The target is a UPF0033 domain-containing protein from a Bacillota bacterium.

Target sequence: MQHIVDARGRSCPEPVILTRQALNDKSIESLTVMVDAAVARENVARAILSATGKQAQINETAGGEWEISVKL

Starting minibinder sequence: SMERERLMKIVIEIYKKSKGLSSMDILFKIFDILDNNNLSASQKKEVIELFNDMFGGLDPEIYDLLIDIYESEEAAQ

Here is the predicted structure of the unmutated complex.
Amino acid sequence: MQHIVDARGRSCPEPVILTRQALNDKSIESLTVMVDAAVARENVARAILSATGKQAQINETAGGEWEISVKL
Amino acid sequence: SMERERLMKIVIEIYKKSKGLSSMDILFKIFDILDNNNLSASQKKEVIELFNDMFGGLDPEIYDLLIDIYESEEAAQ
């Protein structure tokens, strides 16, 4: 199951917290986190690596928006 | 008790290793220490509660969000 977390409009540290909460569900096969700040992009990627040991893929979706995704 | 003493040592470790860090680096330090001390979700929550009671240094919104992480983890077990 693919899970999507929309963290756009959220300020530090909320995107990281939402990412960690989503990763508590061990049934998901992939996670995608949407952010709208470069700092959130970097911190969400850091949180995914820290929690899973896996490097997230980062795709810019619009000027100043990104999707951070990982296959679990 | 030995369990409480062990958790208190972890609380003190968080405090000592968090000095001089930015708010985000403190958060990641907390995750690192809790993840690497072989704690249950309930014990991680207790450590956060003890840390906040003893040192009072967590922003209330960050504290509530941290508690939510480990309550969610506990419910998933």
């Amino acid at each position: 199951m693919q899970h999507i977390v929309d963290a756009r409009g959220r300020s530090c540290p909320e995107p990281v917290i939402l990412t960690r909460q989503a990763l508590n569900d061990k049934s998901i096969e992939s996670l995608t986190v949407m952010v709208d700040a470069a700092v959130a992009r970097e911190n969400v990627a850091r949180a995914i690596l820290s929690a899973t040991g896996k490097q997230a893929q980062i795709n810019e979706t619009a000027g100043g928006e990104w999707e951070i995704s990982v296959k679990l | 008790s030995m369990e409480r003493e062990r958790l208190m040592k972890i609380v003190i470790e968080i405090y000592k290793k968090s000095k001089g860090l930015s708010s985000m680096d403190i958060l990641f330090k907390i995750f690192d220490i809790l993840d690497n001390n072989n704690l249950s979700a309930s014990q991680k929550k207790e450590v956060i509660e003890l840390f906040n009671d003893m040192f009072g240094g967590l922003d209330p919104e960050i504290y509530d969000l941290l508690i939510d992480i480990y309550e969610s983890e506990e419910a998933a077990q």

Every structure and every effect on binding described here comes from computation rather than measurement.

## Variant 1: F28V

F28V is computed to be strongly unfavorable relative to the starting design, our first template. F28, on binder helix 2, lies against target V16, N43, R46 and A47, whereas the valine variant has no reliable predicted complex. A short, branched side chain probably cannot span the surface that the ring covers.

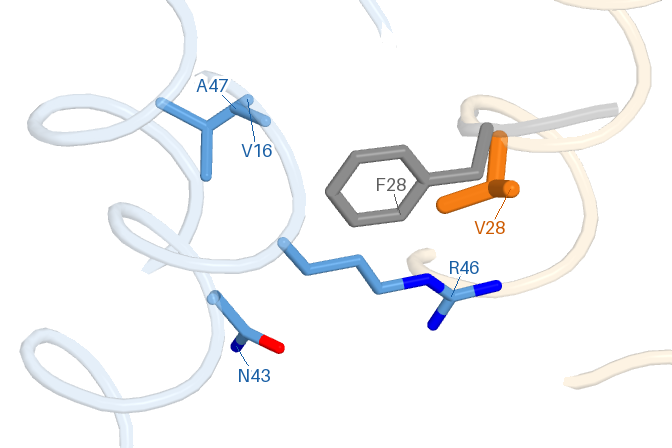
F28V, laid onto the template's pose, with the old side chain gray, the new one orange and target V16, N43, R46 and A47 blue. Here and below, any dashes link polar atoms that lie close in one sampled model; some don't hold up in repeat predictions, and the text doesn't count them.

## Variant 2: L27M/S72K

The pair L27M/S72K is computed to be unfavorable. Binder L27, on helix 2, touches target I17, while S72, on helix 4, only grazes target Q21 and N24. The variant cannot be placed with confidence, so the contacts do not reveal which change matters.

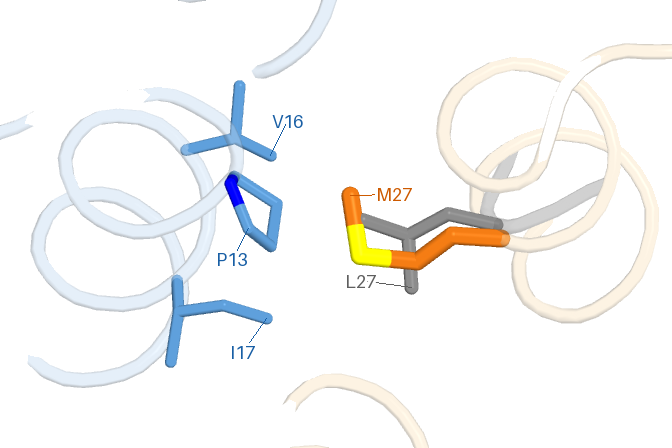
L27M beside target P13, V16 and I17.

## Variant 3: M24H/I69T

For M24H/I69T, the computed effect is strongly unfavorable. Binder M24 rests on target C12, P13 and N43; binder I69 meets target I17 and R20 and makes a backbone hydrogen bond to target N24. The variant's binding mode is uncertain. Both changes bring polar groups to largely nonpolar contacts, a plausible cost.

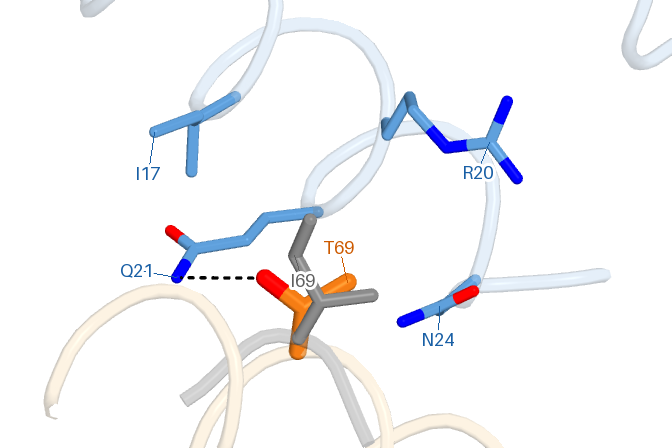
I69T with target I17, R20, Q21 and N24.

## Variant 4: K9E

K9E is computed to be neutral and is not carried forward. Neither lysine nor glutamate at this helix 1 position keeps contact with the target, which presumably explains why reversing the charge matters so little.

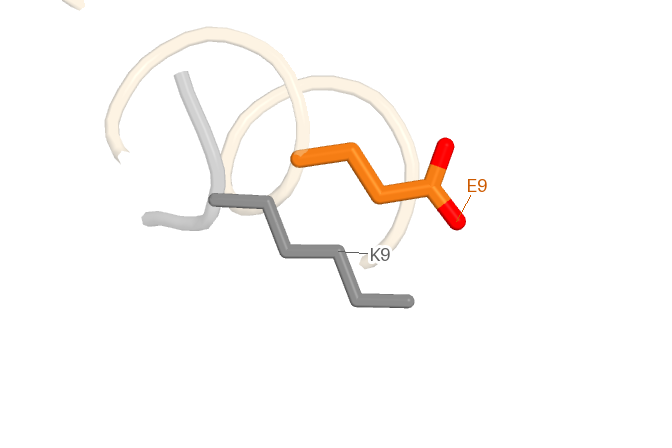
K9E, with no target residue near enough to draw.

## Variant 5: D35G/E73D

Together, D35G/E73D are computed to be unfavorable. In the template, D35 forms a salt bridge with target R20, and E73 touches target N24; no dependable pose emerges for the variant. Glycine removes a charge and tends to loosen helices, while aspartate has less reach than glutamate, so either could contribute.

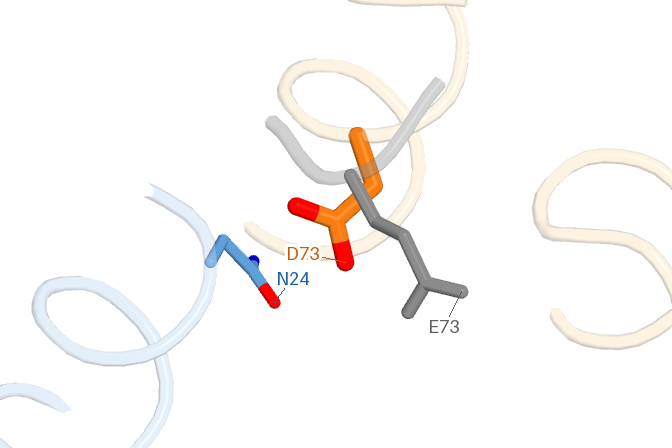
E73D, laid onto the template's pose, near target N24.

## Variant 6: G57L/I69Y

G57L/I69Y is computed to be favorable and becomes the template. Y69 keeps the contacts of isoleucine with target I17 and R20 and adds Q21. Nearby, binder F31 gains target I17, while binder L65 shifts from I17 to target P13. Loop position 57 has no lasting target contact before or after. Broader coverage of the target helix by Y69 is a reasonable explanation, although the two changes are not separated.

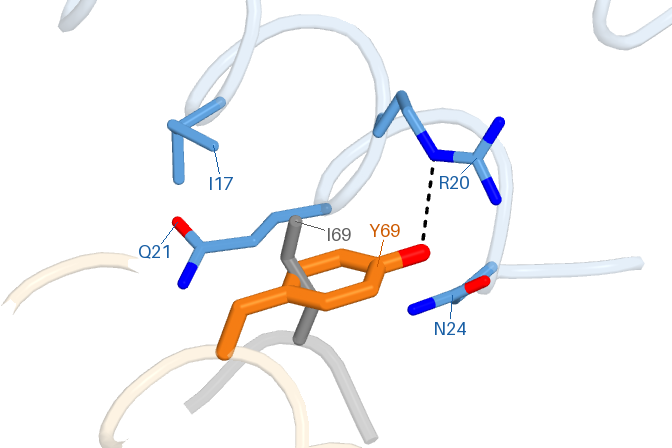
I69Y among target I17, R20, Q21 and N24.

## Variant 7: E61R/D68R

The computed effect of E61R/D68R is favorable, and both helix 4 changes join the template. Where E61 has no steady partner, R61 forms a salt bridge with target E14 and hydrogen bonds to target S11 and the C12 backbone. Binder position 68 remains unengaged. Replacing two acids with two bases probably suits the acidic E14, though neither change can take sole credit.

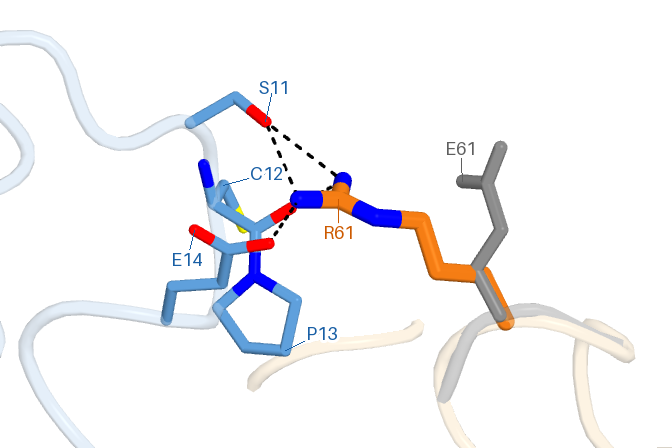
E61R with target S11, C12, P13 and E14.

## Variant 8: M24F

M24F is computed to be strongly unfavorable. Phenylalanine retains the contacts of methionine with target C12, P13 and N43 and even adds V16, but binder R61 loses its hydrogen bond to the C12 backbone. A rigid ring may fit this target loop less well than a flexible chain. Touching more residues does not guarantee better predicted binding.

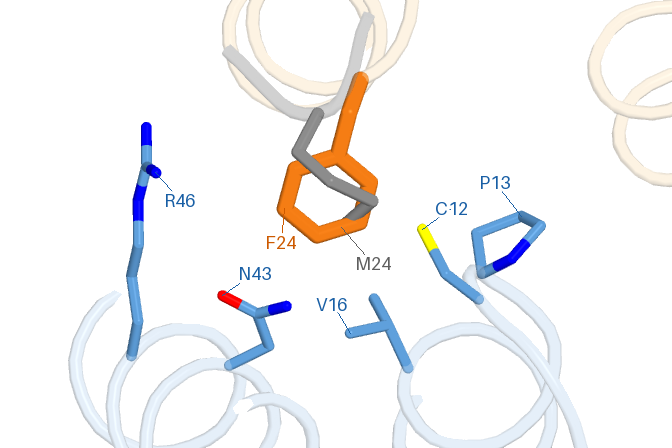
M24F against target C12, P13, V16, N43 and R46.

## Variant 9: F28L/L65V

With F28L/L65V, the computed result is strongly unfavorable. L28 still reaches target V16, R46 and A47, and V65 touches target I17 as well as P13. However, binder R61 loses its bonds to target S11 and E14, and binder Y69 loses a hydrogen bond to target R20. The smaller side chains may alter how the binder sits, disturbing polar contacts elsewhere.

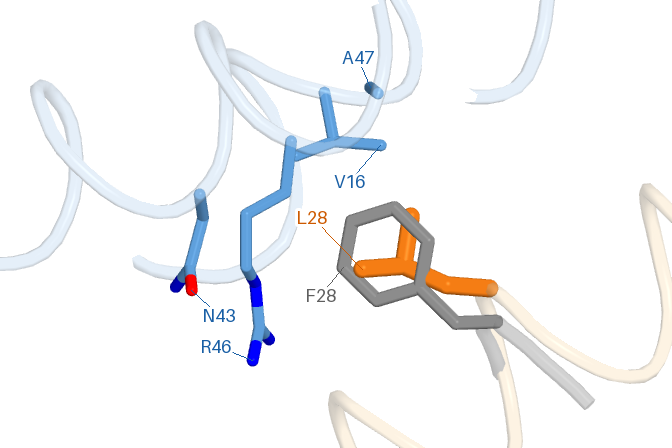
F28L facing target V16, N43, R46 and A47.

## Variant 10: F31L/Y69F

F31L/Y69F is computed to be strongly unfavorable. On the binder, L31 keeps target R20 but loses I17, while F69 keeps target I17 and Q21 but gives up R20 and a hydrogen bond to N24. Binder R61 also loses its bond to the target C12 backbone. Thinner packing around I17 and R20 may be responsible, but the loss cannot be assigned to one change.

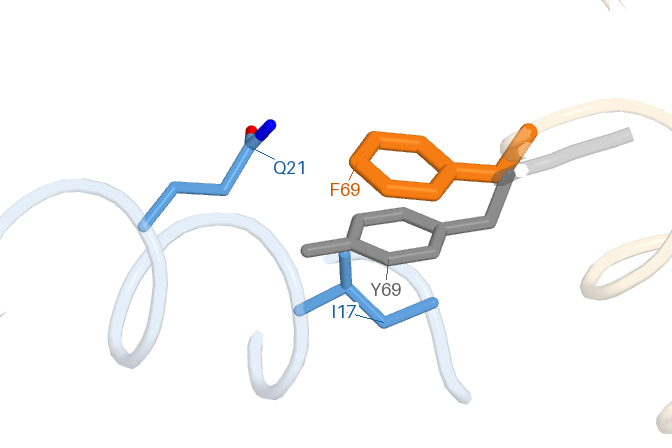
Y69F, with the old binder laid onto the new pose, beside target I17 and Q21.

## Variant 11: F28E/Y69Q

The combination F28E/Y69Q is computed to be strongly unfavorable, with no trustworthy model of the complex. It removes the rings covering target V16, R46 and A47 and target I17, R20 and Q21. Glutamate could in principle pair with R46, but its charge is probably ill suited to the nonpolar V16 and A47.

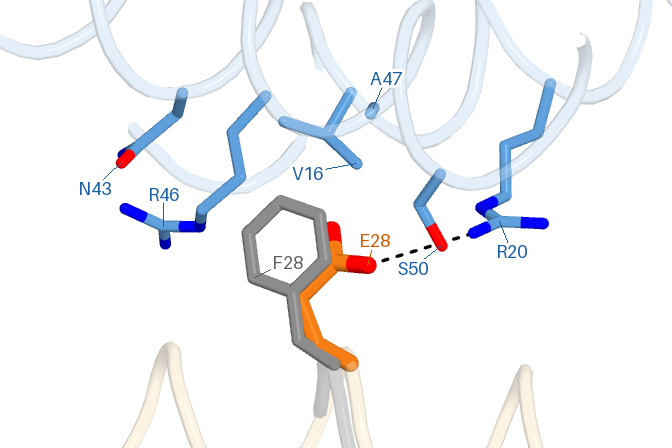
F28E with target V16, R20, N43, R46, A47 and S50.

## Variant 12: M24N/F28Q

M24N/F28Q is also computed to be strongly unfavorable. In the template, M24 covers target C12, P13 and N43, and F28, one turn along, covers target V16, R46 and A47. The variant's placement is unresolved. Even uncharged amides appear to be poor substitutes for this hydrophobic pair.

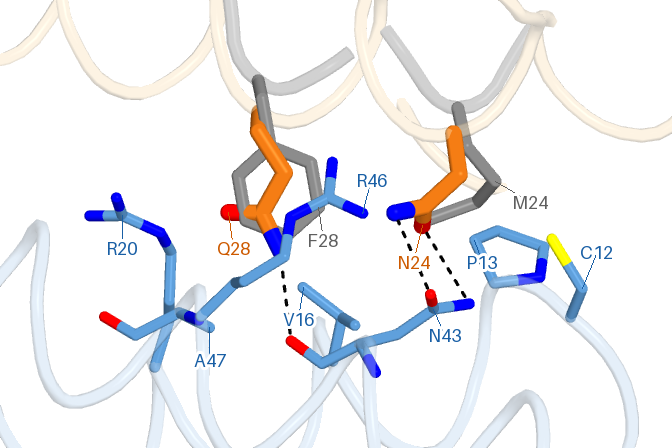
M24N and F28Q with target C12, P13, V16, R20, N43, R46 and A47.

## Variant 13: F31D/R61H

For F31D/R61H, the computed outcome is strongly unfavorable, and no clear binding mode remains. Aspartate puts a charge where F31 meets target I17 and R20. Histidine, shorter than arginine and mostly neutral, is unlikely to reproduce the bonds of R61 to target S11, C12 and E14. Either loss could matter.

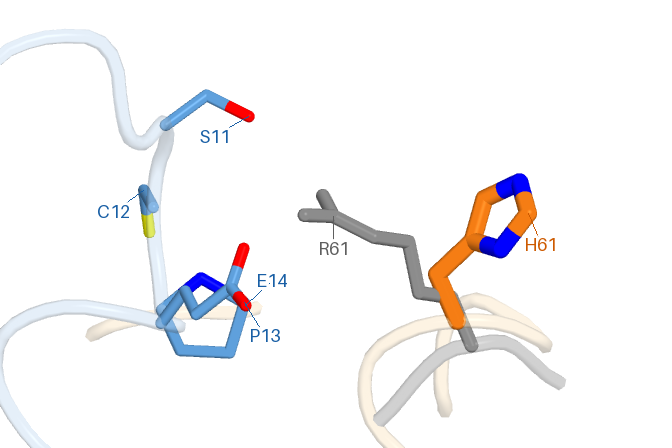
R61H near target S11, C12, P13 and E14.

## Variant 14: D25Q

D25Q is computed to be unfavorable. D25, on binder helix 2, forms a salt bridge with target R46, whereas Q25 finds no steady partner. Because this change stands alone, it suggests that the negative charge is useful and that polarity alone does not replace it.

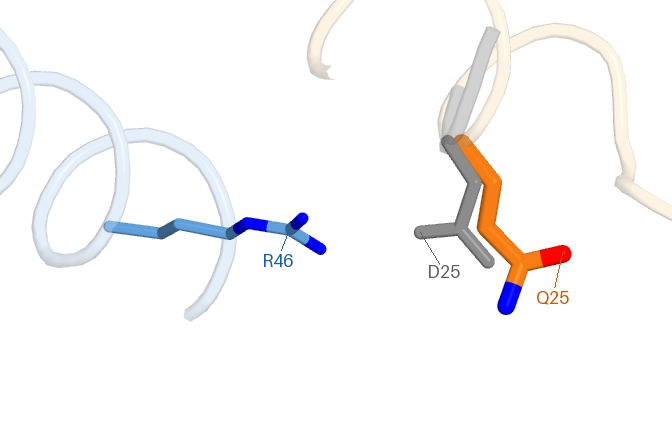
D25Q beside target R46.

## Variant 15: Y69L

Y69L is computed to be favorable and enters the template. Leucine gives up the hydrogen bonds of tyrosine to target R20 and N24 and its contact with I17, but still lies against R20 and Q21. Binder F31, L65 and E73 gain target V16, I17 and N24, respectively, while binder L27 loses target P13. The smaller side chain may let its neighbors settle more closely, and the tyrosine hydrogen bonds appear dispensable.

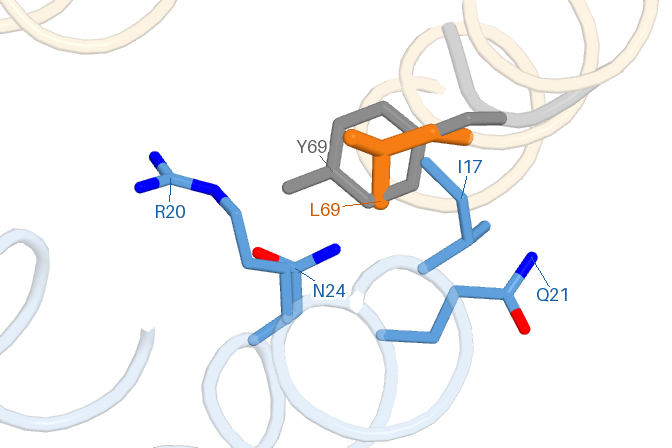
Y69L among target I17, R20, Q21 and N24.

## Variant 16: L27I/F31Y

L27I/F31Y is computed to be strongly unfavorable. Binder L27 only brushes target P13 and V16, while F31 sits against target V16 and R20. The added hydroxyl may be hard to accommodate, or the branching of isoleucine may disturb helix 2. Without a reliable pose for the variant, both remain conjectures.

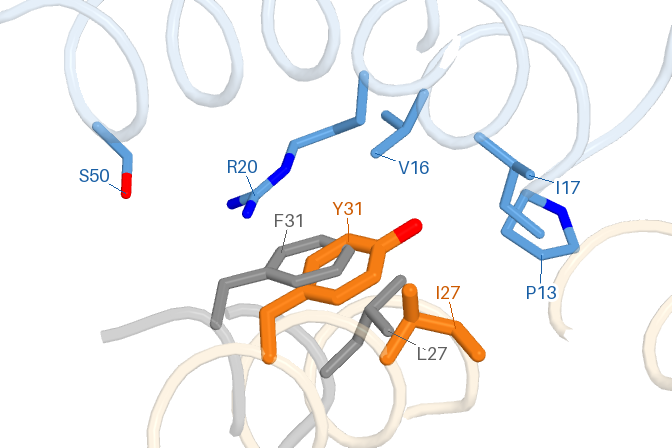
L27I and F31Y with target P13, V16, I17, R20 and S50.

## Variant 17: D25Y/L69D

The computed effect of D25Y/L69D is strongly unfavorable, and the complex is poorly defined. Tyrosine cannot make the salt bridge to target R46, and aspartate lacks the nonpolar surface that leucine presents to target R20 and Q21. Each site probably receives the kind of chemistry better suited to the other.

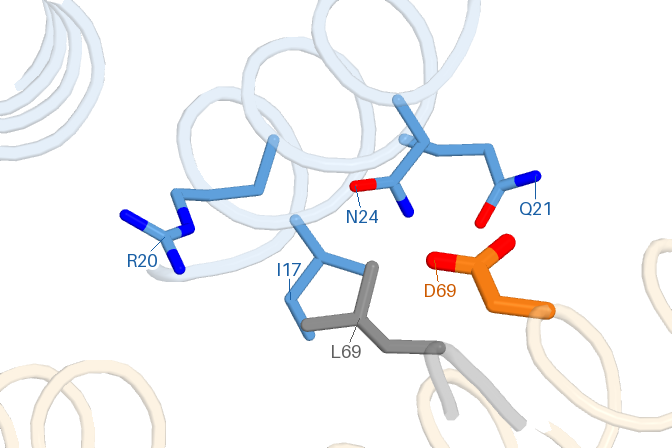
L69D near target I17, R20, Q21 and N24.

## Variant 18: D25P/R61N

D25P/R61N is computed to be strongly unfavorable. Neither new residue holds a target contact, so the bridge from D25 to target R46 disappears along with the bonds from R61 to target S11, C12 and E14. Losing polar anchors on both helices is the likely cause, and proline may also distort helix 2.

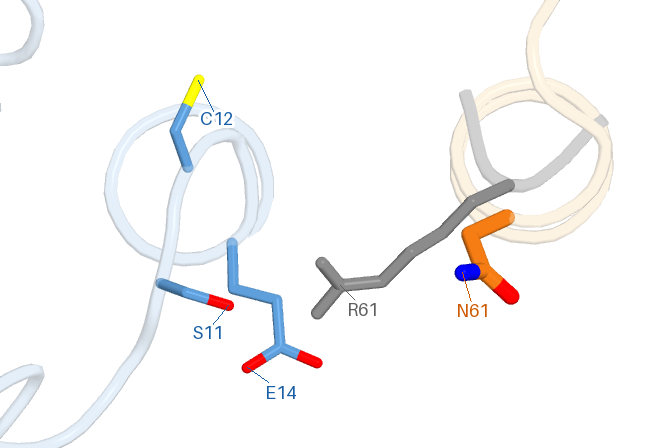
R61N with target S11, C12 and E14.

## Variant 19: K9E/L65S

K9E/L65S is computed to be favorable, and both changes are kept. Binder L65 touches target P13 and I17; S65 retains I17 and hydrogen bonds to target E14. The salt bridge to E14 passes from binder R61 to R68, and binder L69 gains I17. Since K9E makes no steady contact and is neutral alone in the first template, L65S is the likelier source of the gain.

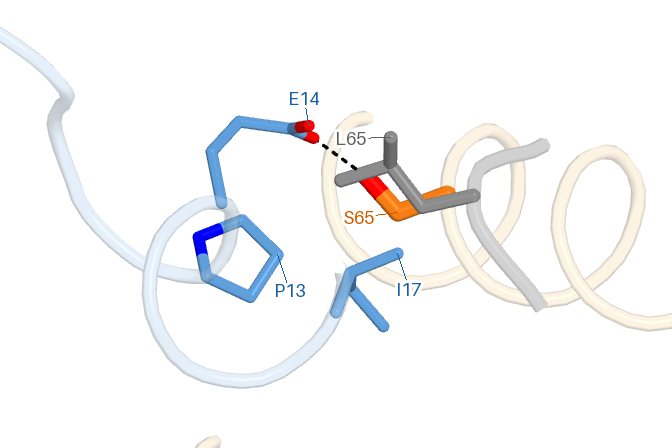
L65S beside target P13, E14 and I17.

## What the predictions favor

Variant 19 is the best design overall. It carries K9E/G57L/E61R/L65S/D68R/I69L, has a confidently modelled interface and is computed to be far more favorable than the start.

Final sequence: SMERERLMEIVIEIYKKSKGLSSMDILFKIFDILDNNNLSASQKKEVIELFNDMFGLLDPRIYDSLIRLYESEEAAQ

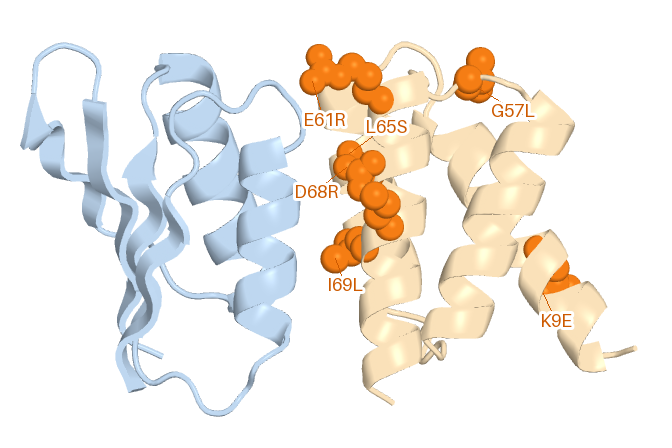
The final complex, with the target pale blue, the binder pale orange and side chains that differ from the start as orange spheres.

On binder helix 2, the predictions favor a hydrophobic row: flexible M24 against target C12, P13 and N43, F28 across target V16, N43, R46 and A47, and F31 against target V16 and R20. Acids flank this row, with binder D25 pairing with target R46 and binder D35 with target R20. Single changes support M24, D25 and F28, whereas the case for F31 and D35 rests on paired changes.

On helix 4, they favor hydrogen bond donors and positive charge near target S11 and E14, supplied by R61, S65 and R68, together with leucine at 69 against target I17, R20 and Q21.

They argue against a smaller or polar residue at binder position 28, a bulky ring at 24 and loss of the charge at 25. Less directly, they also discourage replacing F31, shortening R61 or putting threonine, glutamine or aspartate at 69.